# Side-chain swaps in a nanobody against YgiN

The nanobody covers a patch of helix and neighbouring strand on the Pseudomonas quinol monooxygenase YgiN, a surface that mixes hydrophobic, polar and charged side chains. All structures and binding outcomes here are computer predictions, not measurements.

Target sequence: MNVQSASRVVLVHTHEHLLADCGQLLRDSVDLANDDAGCVDCQLHSDAPGLGRWIIQGVWLSEDSMRMSVERVFQPLFDGLIASNALLSIRVCQDERTAGVFEDKPNHAAFDTFF

Starting nanobody: QVQLQESGGGLVQPGGSLRLSCAASGFTFSYNSMYWVRQAPEKGLEWVSTINSNGDTKYYKDSVKGRFTVSRDNAKNTLYLQMNSLKPEDAAQYYCAKTPDLGDIPEGGEELFFYRGQGTQVTVSS

Predicted complex (target, then binder):
């Protein structure tokens, strides 16, 4: 049983020429996640405006609550980004201190681009 | 370690059929949506089909609707793509793919990847 809060940092890189459409999808998804009862807070940030690099930071009351948001919100978000050929990479970390994905550190080139 | 291995490609005439398979290991297959994507020469990767974790929901690129059918067998950790009425524009390297599993990240900040296999070639002679 999850008796501790859960947190995730999701690093999304989308194509620059689809920036407005991807931003809309990401914003709508984060807003939808905040409607989940077990979501403490979910925020969307842009690491480098105009480069299609997005950071989603979420905190939930429990691992179970986070899984509900993943199934209801984030999996459909990624399905949509993939179906529109907009997605370059996704990386997921548990703590923002380990999430330096857009910096020149070991957790970048080895983990990033699929599309 | 996530491993995906596509098979079943080959050479067919227009109007022909092929069935692609993707053997999966190293993750809990039944928890994951799975995707078929393809890449034709001198083009980027193109999404073809999505199937959700239990197989109840399936999506297709408009140009393949009615001709392609995605399916999965969670007991065998296998994803399938049945391709009927093949056209020259369907010729491509086909890959199965998954996104990172956001729900099963171990504590300590483990990073997840967007994965695909080596692909299987589909050639349609005109």
């Amino acid at each position: 049983m999850n008796v501790q809060s859960a947190s995730r940092v999701v690093l999304v890189h989308t194509h620059e020429h689809l920036l407005a459409d991807c931003g809309q999808l990401l914003r709508d998804s984060v807003d939808l996640a905040n409607d989940d009862a077990g979501c403490v807070d979910c925020q969307l940030h842009s690491d480098a405006p105009g480069l299609g690099r997005w950071i989603i930071q979420g905190v939930w009351l429990s691992e179970d609550s986070m899984r509900m948001s993943v199934e209801r919100v984030f999996q459909p978000l990624f399905d949509g980004l993939i179906a529109s050929n907009a997605l370059l990479s996704i990386r997921v970390c548990q703590d923002e201190r380990t999430a330096g994905v857009f910096e020149d550190k070991p957790n970048h080139a080895a983990f990033d681009t699929f599309f | 370690q996530v491993q995906l291995q596509e098979s079943g490609g080959g050479l067919v005439q227009p109007g022909g059929s092929l069935r692609l398979s993707c053997a999966a290991s190293g993750f809990t297959f039944s928890y994951n949506s799975m995707y078929w994507v393809r890449q034709a020469p001198e083009k980027g990767l193109e999404w073809v089909s999505t199937i959700n974790s239990n197989g109840d929901t399936k999506y297709y690129k408009d140009s393949v609707k009615g001709r392609f059918t995605v399916s999965r067998d969670n007991a065998k950790n296998t994803l399938y793509l049945q391709m009927n009425s093949l056209k020259p524009e369907d010729a491509a390297q086909y890959y199965c793919a998954k996104t990172p599993d956001l729900g099963d990240i171990p504590e300590g900040g483990e990073e997840l990847f967007f994965y695909r296999g080596q692909g299987t070639q589909v050639t349609v002679s005109s």

Residues are numbered sequentially along each chain, not by an antibody scheme. Each trial alters the running best, initially the starting nanobody, and is compared with it.

## Trial 1: Y35D

Q: What does Y35D, a swap of tyrosine for aspartate in CDR1, do?

A: It is expected to hurt and is dropped. Binder Tyr35 hydrogen-bonds to target Gln75 and Asp79 and rests against Asp79 and Ile82. The variant cannot be placed reliably, but a short acid would plausibly lose those contacts and repel Asp79.

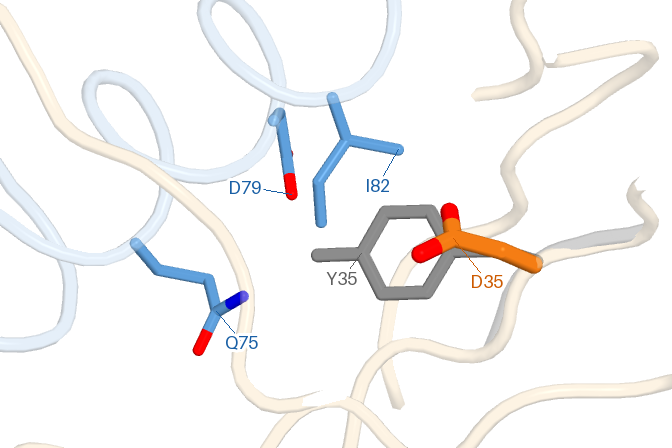
Y35D laid onto the earlier pose, with the old side chain gray, the new one orange, and target Gln75, Asp79 and Ile82 blue. These views use one predicted model apiece and draw its polar contacts as dashes; the text goes by what most predictions agree on, which may be fewer bonds.

## Trial 2: N54R and L102F

Q: How do N54R in CDR2 and L102F in CDR3 fare together?

A: They give a better predicted binder, which becomes the running best. Binder Leu102 touches target Val70, Phe78 and Val92 and makes a backbone hydrogen bond to Arg8. Phe102 keeps all of this and also lies against target Arg8, Val10, Met66 and Phe74, although binder Gly103 loses its backbone hydrogen bond to target Arg67.

The ring seems to fill a largely hydrophobic pocket. Neither residue at binder position 54 keeps a steady hold on the target, but this trial alone cannot divide the credit.

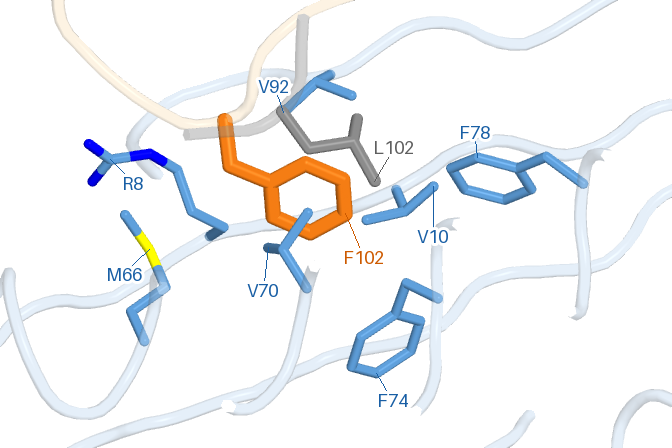
L102F among target Arg8, Val10, Met66, Val70, Phe74, Phe78 and Val92.

## Trial 3: Y31F and G108A

Q: What follows from pairing Y31F in CDR1 with G108A in CDR3?

A: The pair is expected to hurt, and neither swap is kept. Binder Tyr31 only grazes target Arg67, as binder Gly108 does target Thr98. With such light contacts and no dependable model of the variant complex, it is unclear whether the lost hydroxyl or the added methyl matters.

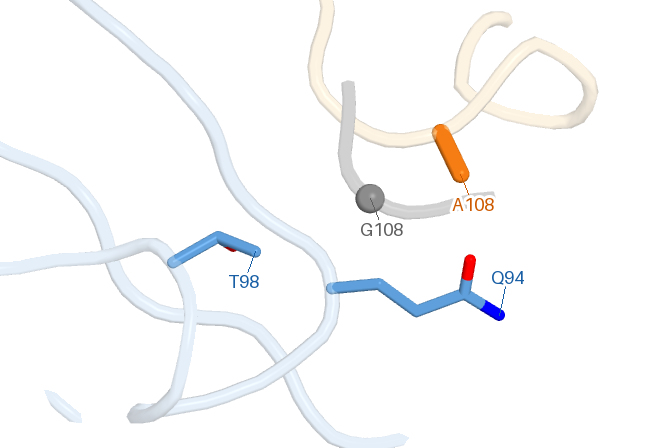
G108A laid onto the earlier pose, with target Gln94 and Thr98.

## Trial 4: G108A

Q: What does the CDR3 swap G108A do alone?

A: It makes a poorer predicted binder, so Gly108 stays. The faint contact with target Thr98 fades, the nanobody shifts, and binder Ile105 loses touch with target Val92 and Cys93. Glycine may allow a loop shape that alanine disfavors.

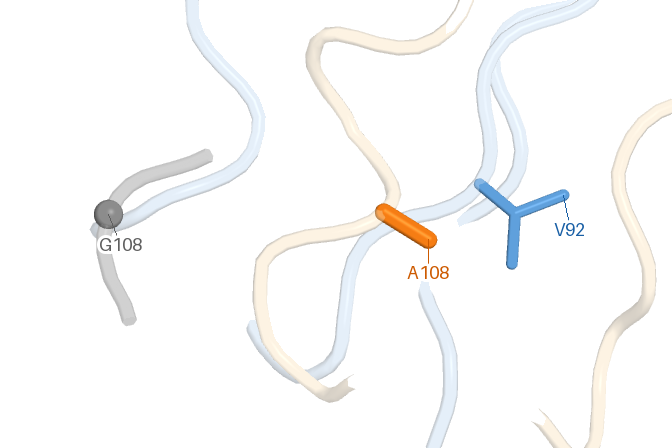
G108A with target Val92, the old binder laid onto the new pose.

## Trial 5: E111F

Q: How does E111F, from acid to aromatic in CDR3, compare?

A: Predicted binding is about the same, and the running best stands. Binder Glu111 skims target Ile90, Arg91 and Val92, whereas the phenylalanine lies against Arg91. Ring contact with arginine may simply replace a loose charge attraction.

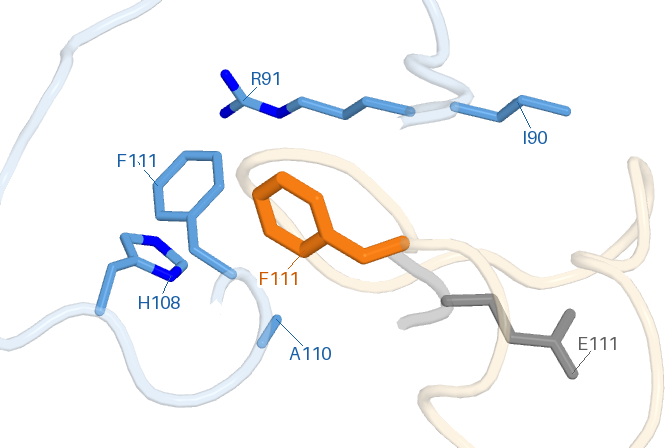
E111F with target Ile90, Arg91, His108, Ala110 and Phe111, the old binder laid onto the new pose.

## Trial 6: F102L

Q: What happens when F102L returns leucine to CDR3 while binder Arg54 remains?

A: The swap is expected to hurt, so Phe102 is retained. Leucine keeps the backbone hydrogen bond to target Arg8 and still meets Val70, Phe78 and Val92, but gives up the packing against Arg8, Val10, Met66 and Phe74. This isolates binder position 102 and supports the idea that filling the pocket drives the gain in trial 2.

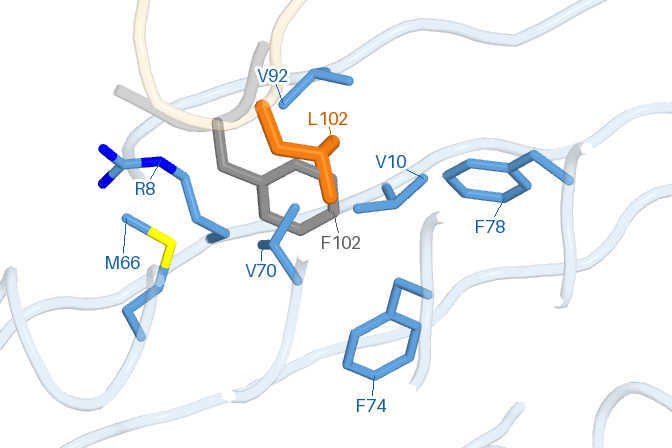
F102L among target Arg8, Val10, Met66, Val70, Phe74, Phe78 and Val92.

## Trial 7: F114E

Q: What comes of F114E, from aromatic to acid late in CDR3?

A: The result is a far better predicted binder and the new running best. Binder Phe114 touches target Ile82 and the target's own Phe114, while Glu114 has no lasting partner. The nanobody repositions: its Tyr31 backbone and Ser33 gain hydrogen bonds to target Gln75, and its Tyr59 meets target Ala83. Binder Tyr35 and Thr99 lose their hydrogen bonds to Gln75, and Tyr35 no longer presses against target Asp79.

The benefit therefore looks indirect, perhaps because removing the ring lets the other loops settle more favorably.

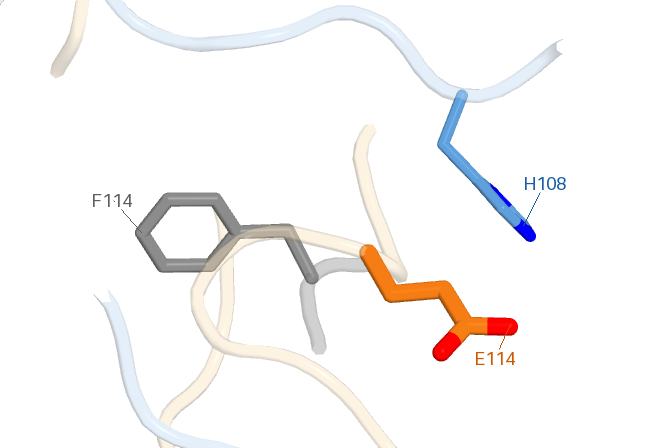
F114E with target His108, the old binder laid onto the new pose.

## Trial 8: P100M and F113V

Q: How does the design respond to P100M and F113V, both in CDR3?

A: Together they are expected to hurt greatly and are discarded. Binder Pro100 touches target Val92, and methionine adds Ile90 and Arg91. However, valine loses the contacts of binder Phe113 with target Ile82 and Phe111. Binder Tyr31 also loses its packing against target Arg67 and its backbone hydrogen bond to Gln75. The cost could come from losing proline's rigidity, the aromatic ring, or both.

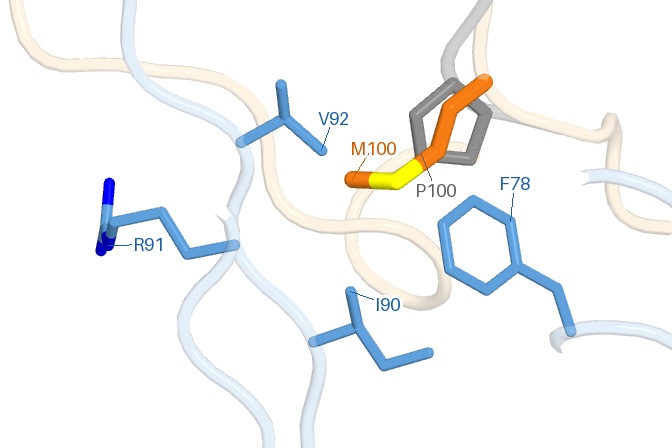
P100M with target Phe78, Ile90, Arg91 and Val92.

## Trial 9: T99L

Q: What is the effect of T99L, a larger, nonpolar side chain early in CDR3?

A: It is expected to help and joins the running best. Binder Thr99 sits against target Gln75, whereas Leu99, with a shift in pose, reaches target Phe78 and Ile82. Leucine probably suits this spot because it covers hydrophobic helix surface beside the pocket holding binder Phe102.

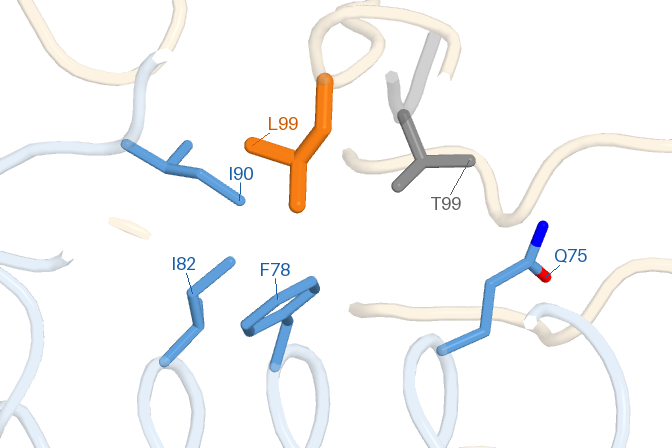
T99L with target Gln75, Phe78, Ile82 and Ile90.

## Trial 10: Y35K

Q: How does Y35K, which puts a positive charge in CDR1, turn out?

A: The variant is a far poorer predicted binder, so Tyr35 stays. Tyrosine hydrogen-bonds to target Asp79 and leans on Ile82, while lysine merely brushes Ile82 and forms no salt bridge with Asp79. Binder Ser33 loses a hydrogen bond to target Gln75, though the binder's Gly103 backbone gains one to target Arg8. Since both charges fare poorly here, tyrosine's combination of ring and hydroxyl is probably what counts.

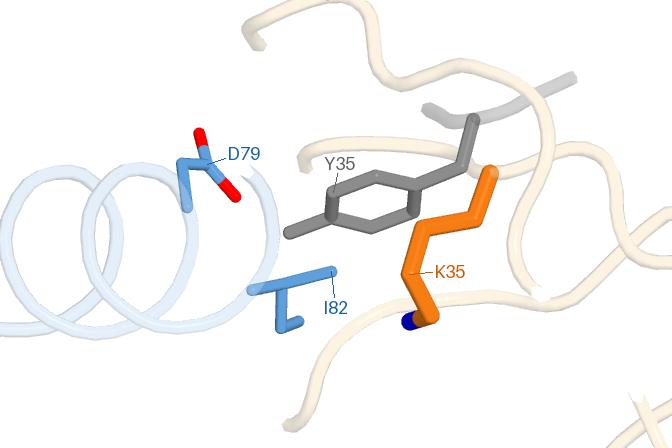
Y35K with target Asp79 and Ile82.

## Trial 11: T50L and L99N

Q: What do T50L in CDR2 and L99N in CDR3 do in combination?

A: They are expected to hurt and are not carried forward. Binder Leu50 keeps threonine's contact with target Asp79 and adds Ile82, but Asn99 trades leucine's contacts with target Phe78 and Ile82 for Gln75.

As the pose moves, binder Trp47 and Gly103 gain hydrogen bonds to target Asn85 and Arg8, respectively, and binder Phe102 reaches target Trp60. Meanwhile, binder Pro100 and Leu112 part from target Ile90 and Leu87. Lost hydrophobic contact at position 99 would fit trial 9, but neither swap is isolated.

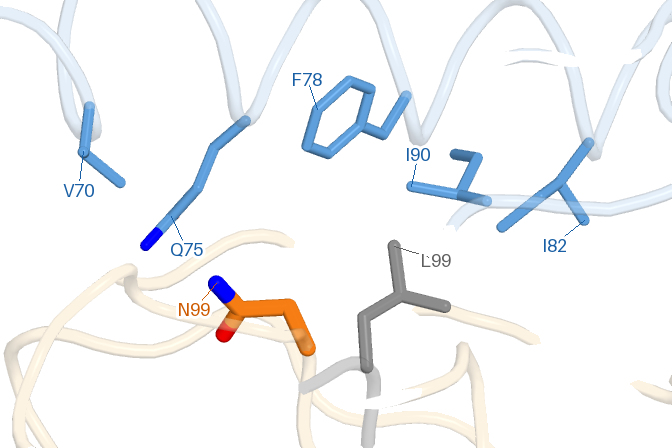
L99N with target Val70, Gln75, Phe78, Ile82 and Ile90.

## Trial 12: G103L

Q: What happens when G103L adds a side chain in mid-CDR3?

A: Little change in binding is expected, and Gly103 remains. Glycine makes only glancing contact with target Arg8, while leucine lies against target Glu63, Met66 and Arg67. The contacts do not explain why this extra packing brings no gain.

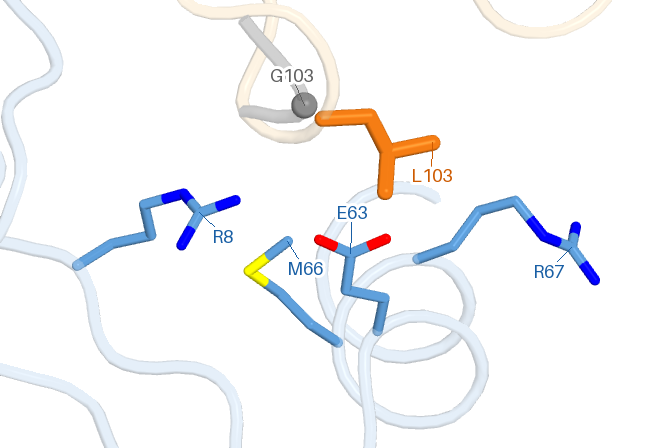
G103L with target Arg8, Glu63, Met66 and Arg67.

## Trial 13: Y59D

Q: Where does Y59D, from tyrosine to aspartate in CDR2, leave the design?

A: It is a comparable predicted binder, so the running best is unchanged. Binder Tyr59 rests on target Ala83, which aspartate scarcely reaches. That small contact appears to contribute little.

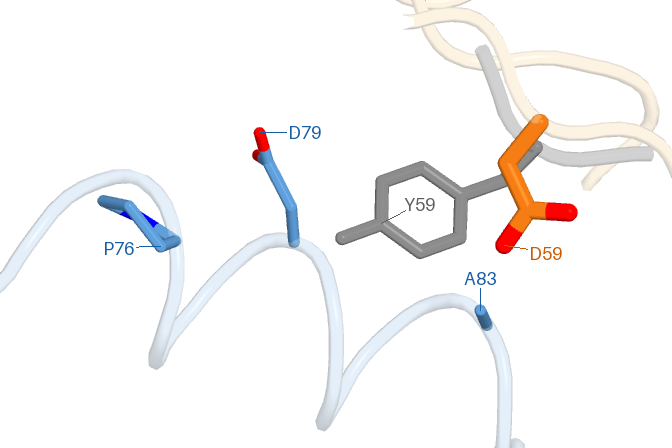
Y59D with target Pro76, Asp79 and Ala83.

## Trial 14: Y31D and L112A

Q: What results from Y31D in CDR1 together with L112A in CDR3?

A: A far poorer predicted binder results, and both swaps are dropped. Binder Tyr31 lies against target Arg67 and makes a backbone hydrogen bond to Gln75, whereas aspartate hardly meets either. Binder Leu112 covers target Leu87 and Leu88, while alanine instead forms a backbone-to-backbone hydrogen bond with target Ile90.

In the shifted pose, binder Gly108 and Glu110 gain backbone hydrogen bonds to target Arg91 and Val92, and binder Glu111 meets Arg91. Binder Ser33 loses its backbone bond to target Gln75, and binder Pro100 leaves target Ile90. The new strand contacts apparently cannot repay the losses, though neither swap can be blamed alone.

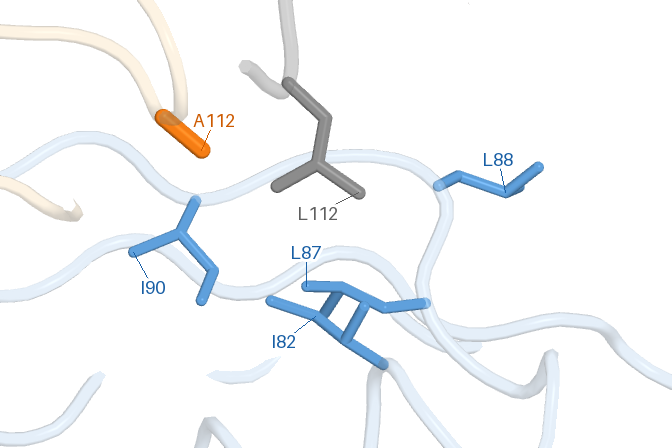
L112A with target Ile82, Leu87, Leu88 and Ile90.

## Trial 15: R54G

Q: What does R54G, which removes a CDR2 side chain, do?

A: It is expected to make little difference, and Arg54 stays. The arginine only grazes target Glu71, and glycine has no consistent contact, suggesting that this position is peripheral.

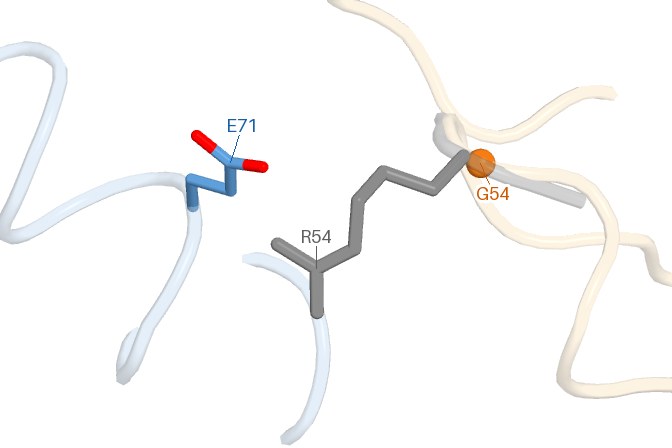
R54G with target Glu71.

## The overall best

The best design comes from trial 9 and carries N54R, T99L, L102F and F114E. It is a far better predicted binder than the start, with a confidently modelled interface.

Final sequence: QVQLQESGGGLVQPGGSLRLSCAASGFTFSYNSMYWVRQAPEKGLEWVSTINSRGDTKYYKDSVKGRFTVSRDNAKNTLYLQMNSLKPEDAAQYYCAKLPDFGDIPEGGEELFEYRGQGTQVTVSS

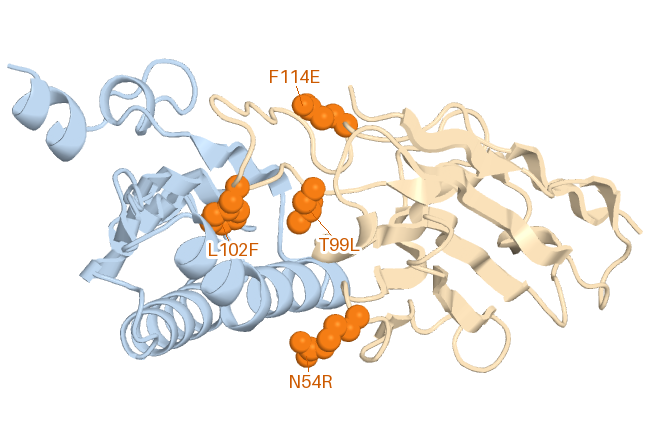
The final complex, with the target pale blue, the binder pale orange and the side chains that differ from the start as orange spheres.

## What this target wants

The predictions favor a hydrophobic core supplied by CDR3. At binder position 102, phenylalanine is preferred to leucine in the pocket lined by target Val10, Met66, Val70, Phe74, Phe78 and Val92. At binder position 99, leucine is preferred to threonine and covers target Phe78 and Ile82. Beside this core, CDR1 supplies hydrogen bonds to target Gln75 and Asp79 through the Tyr31 backbone, Ser33 and Tyr35, where tyrosine is favored over either charge tested.

The predictions also favor glutamate over phenylalanine at binder position 114 and glycine over alanine at 108, probably through pose and loop shape. Binder Tyr31, Pro100, Leu112 and Phe113 look worth keeping, although that evidence comes only from paired swaps, while positions 54, 59, 103 and 111 tolerate the swaps tried. The changes to avoid are shrinking or polarizing the hydrophobic core, putting a charge at binder position 35, and restoring the ring at 114.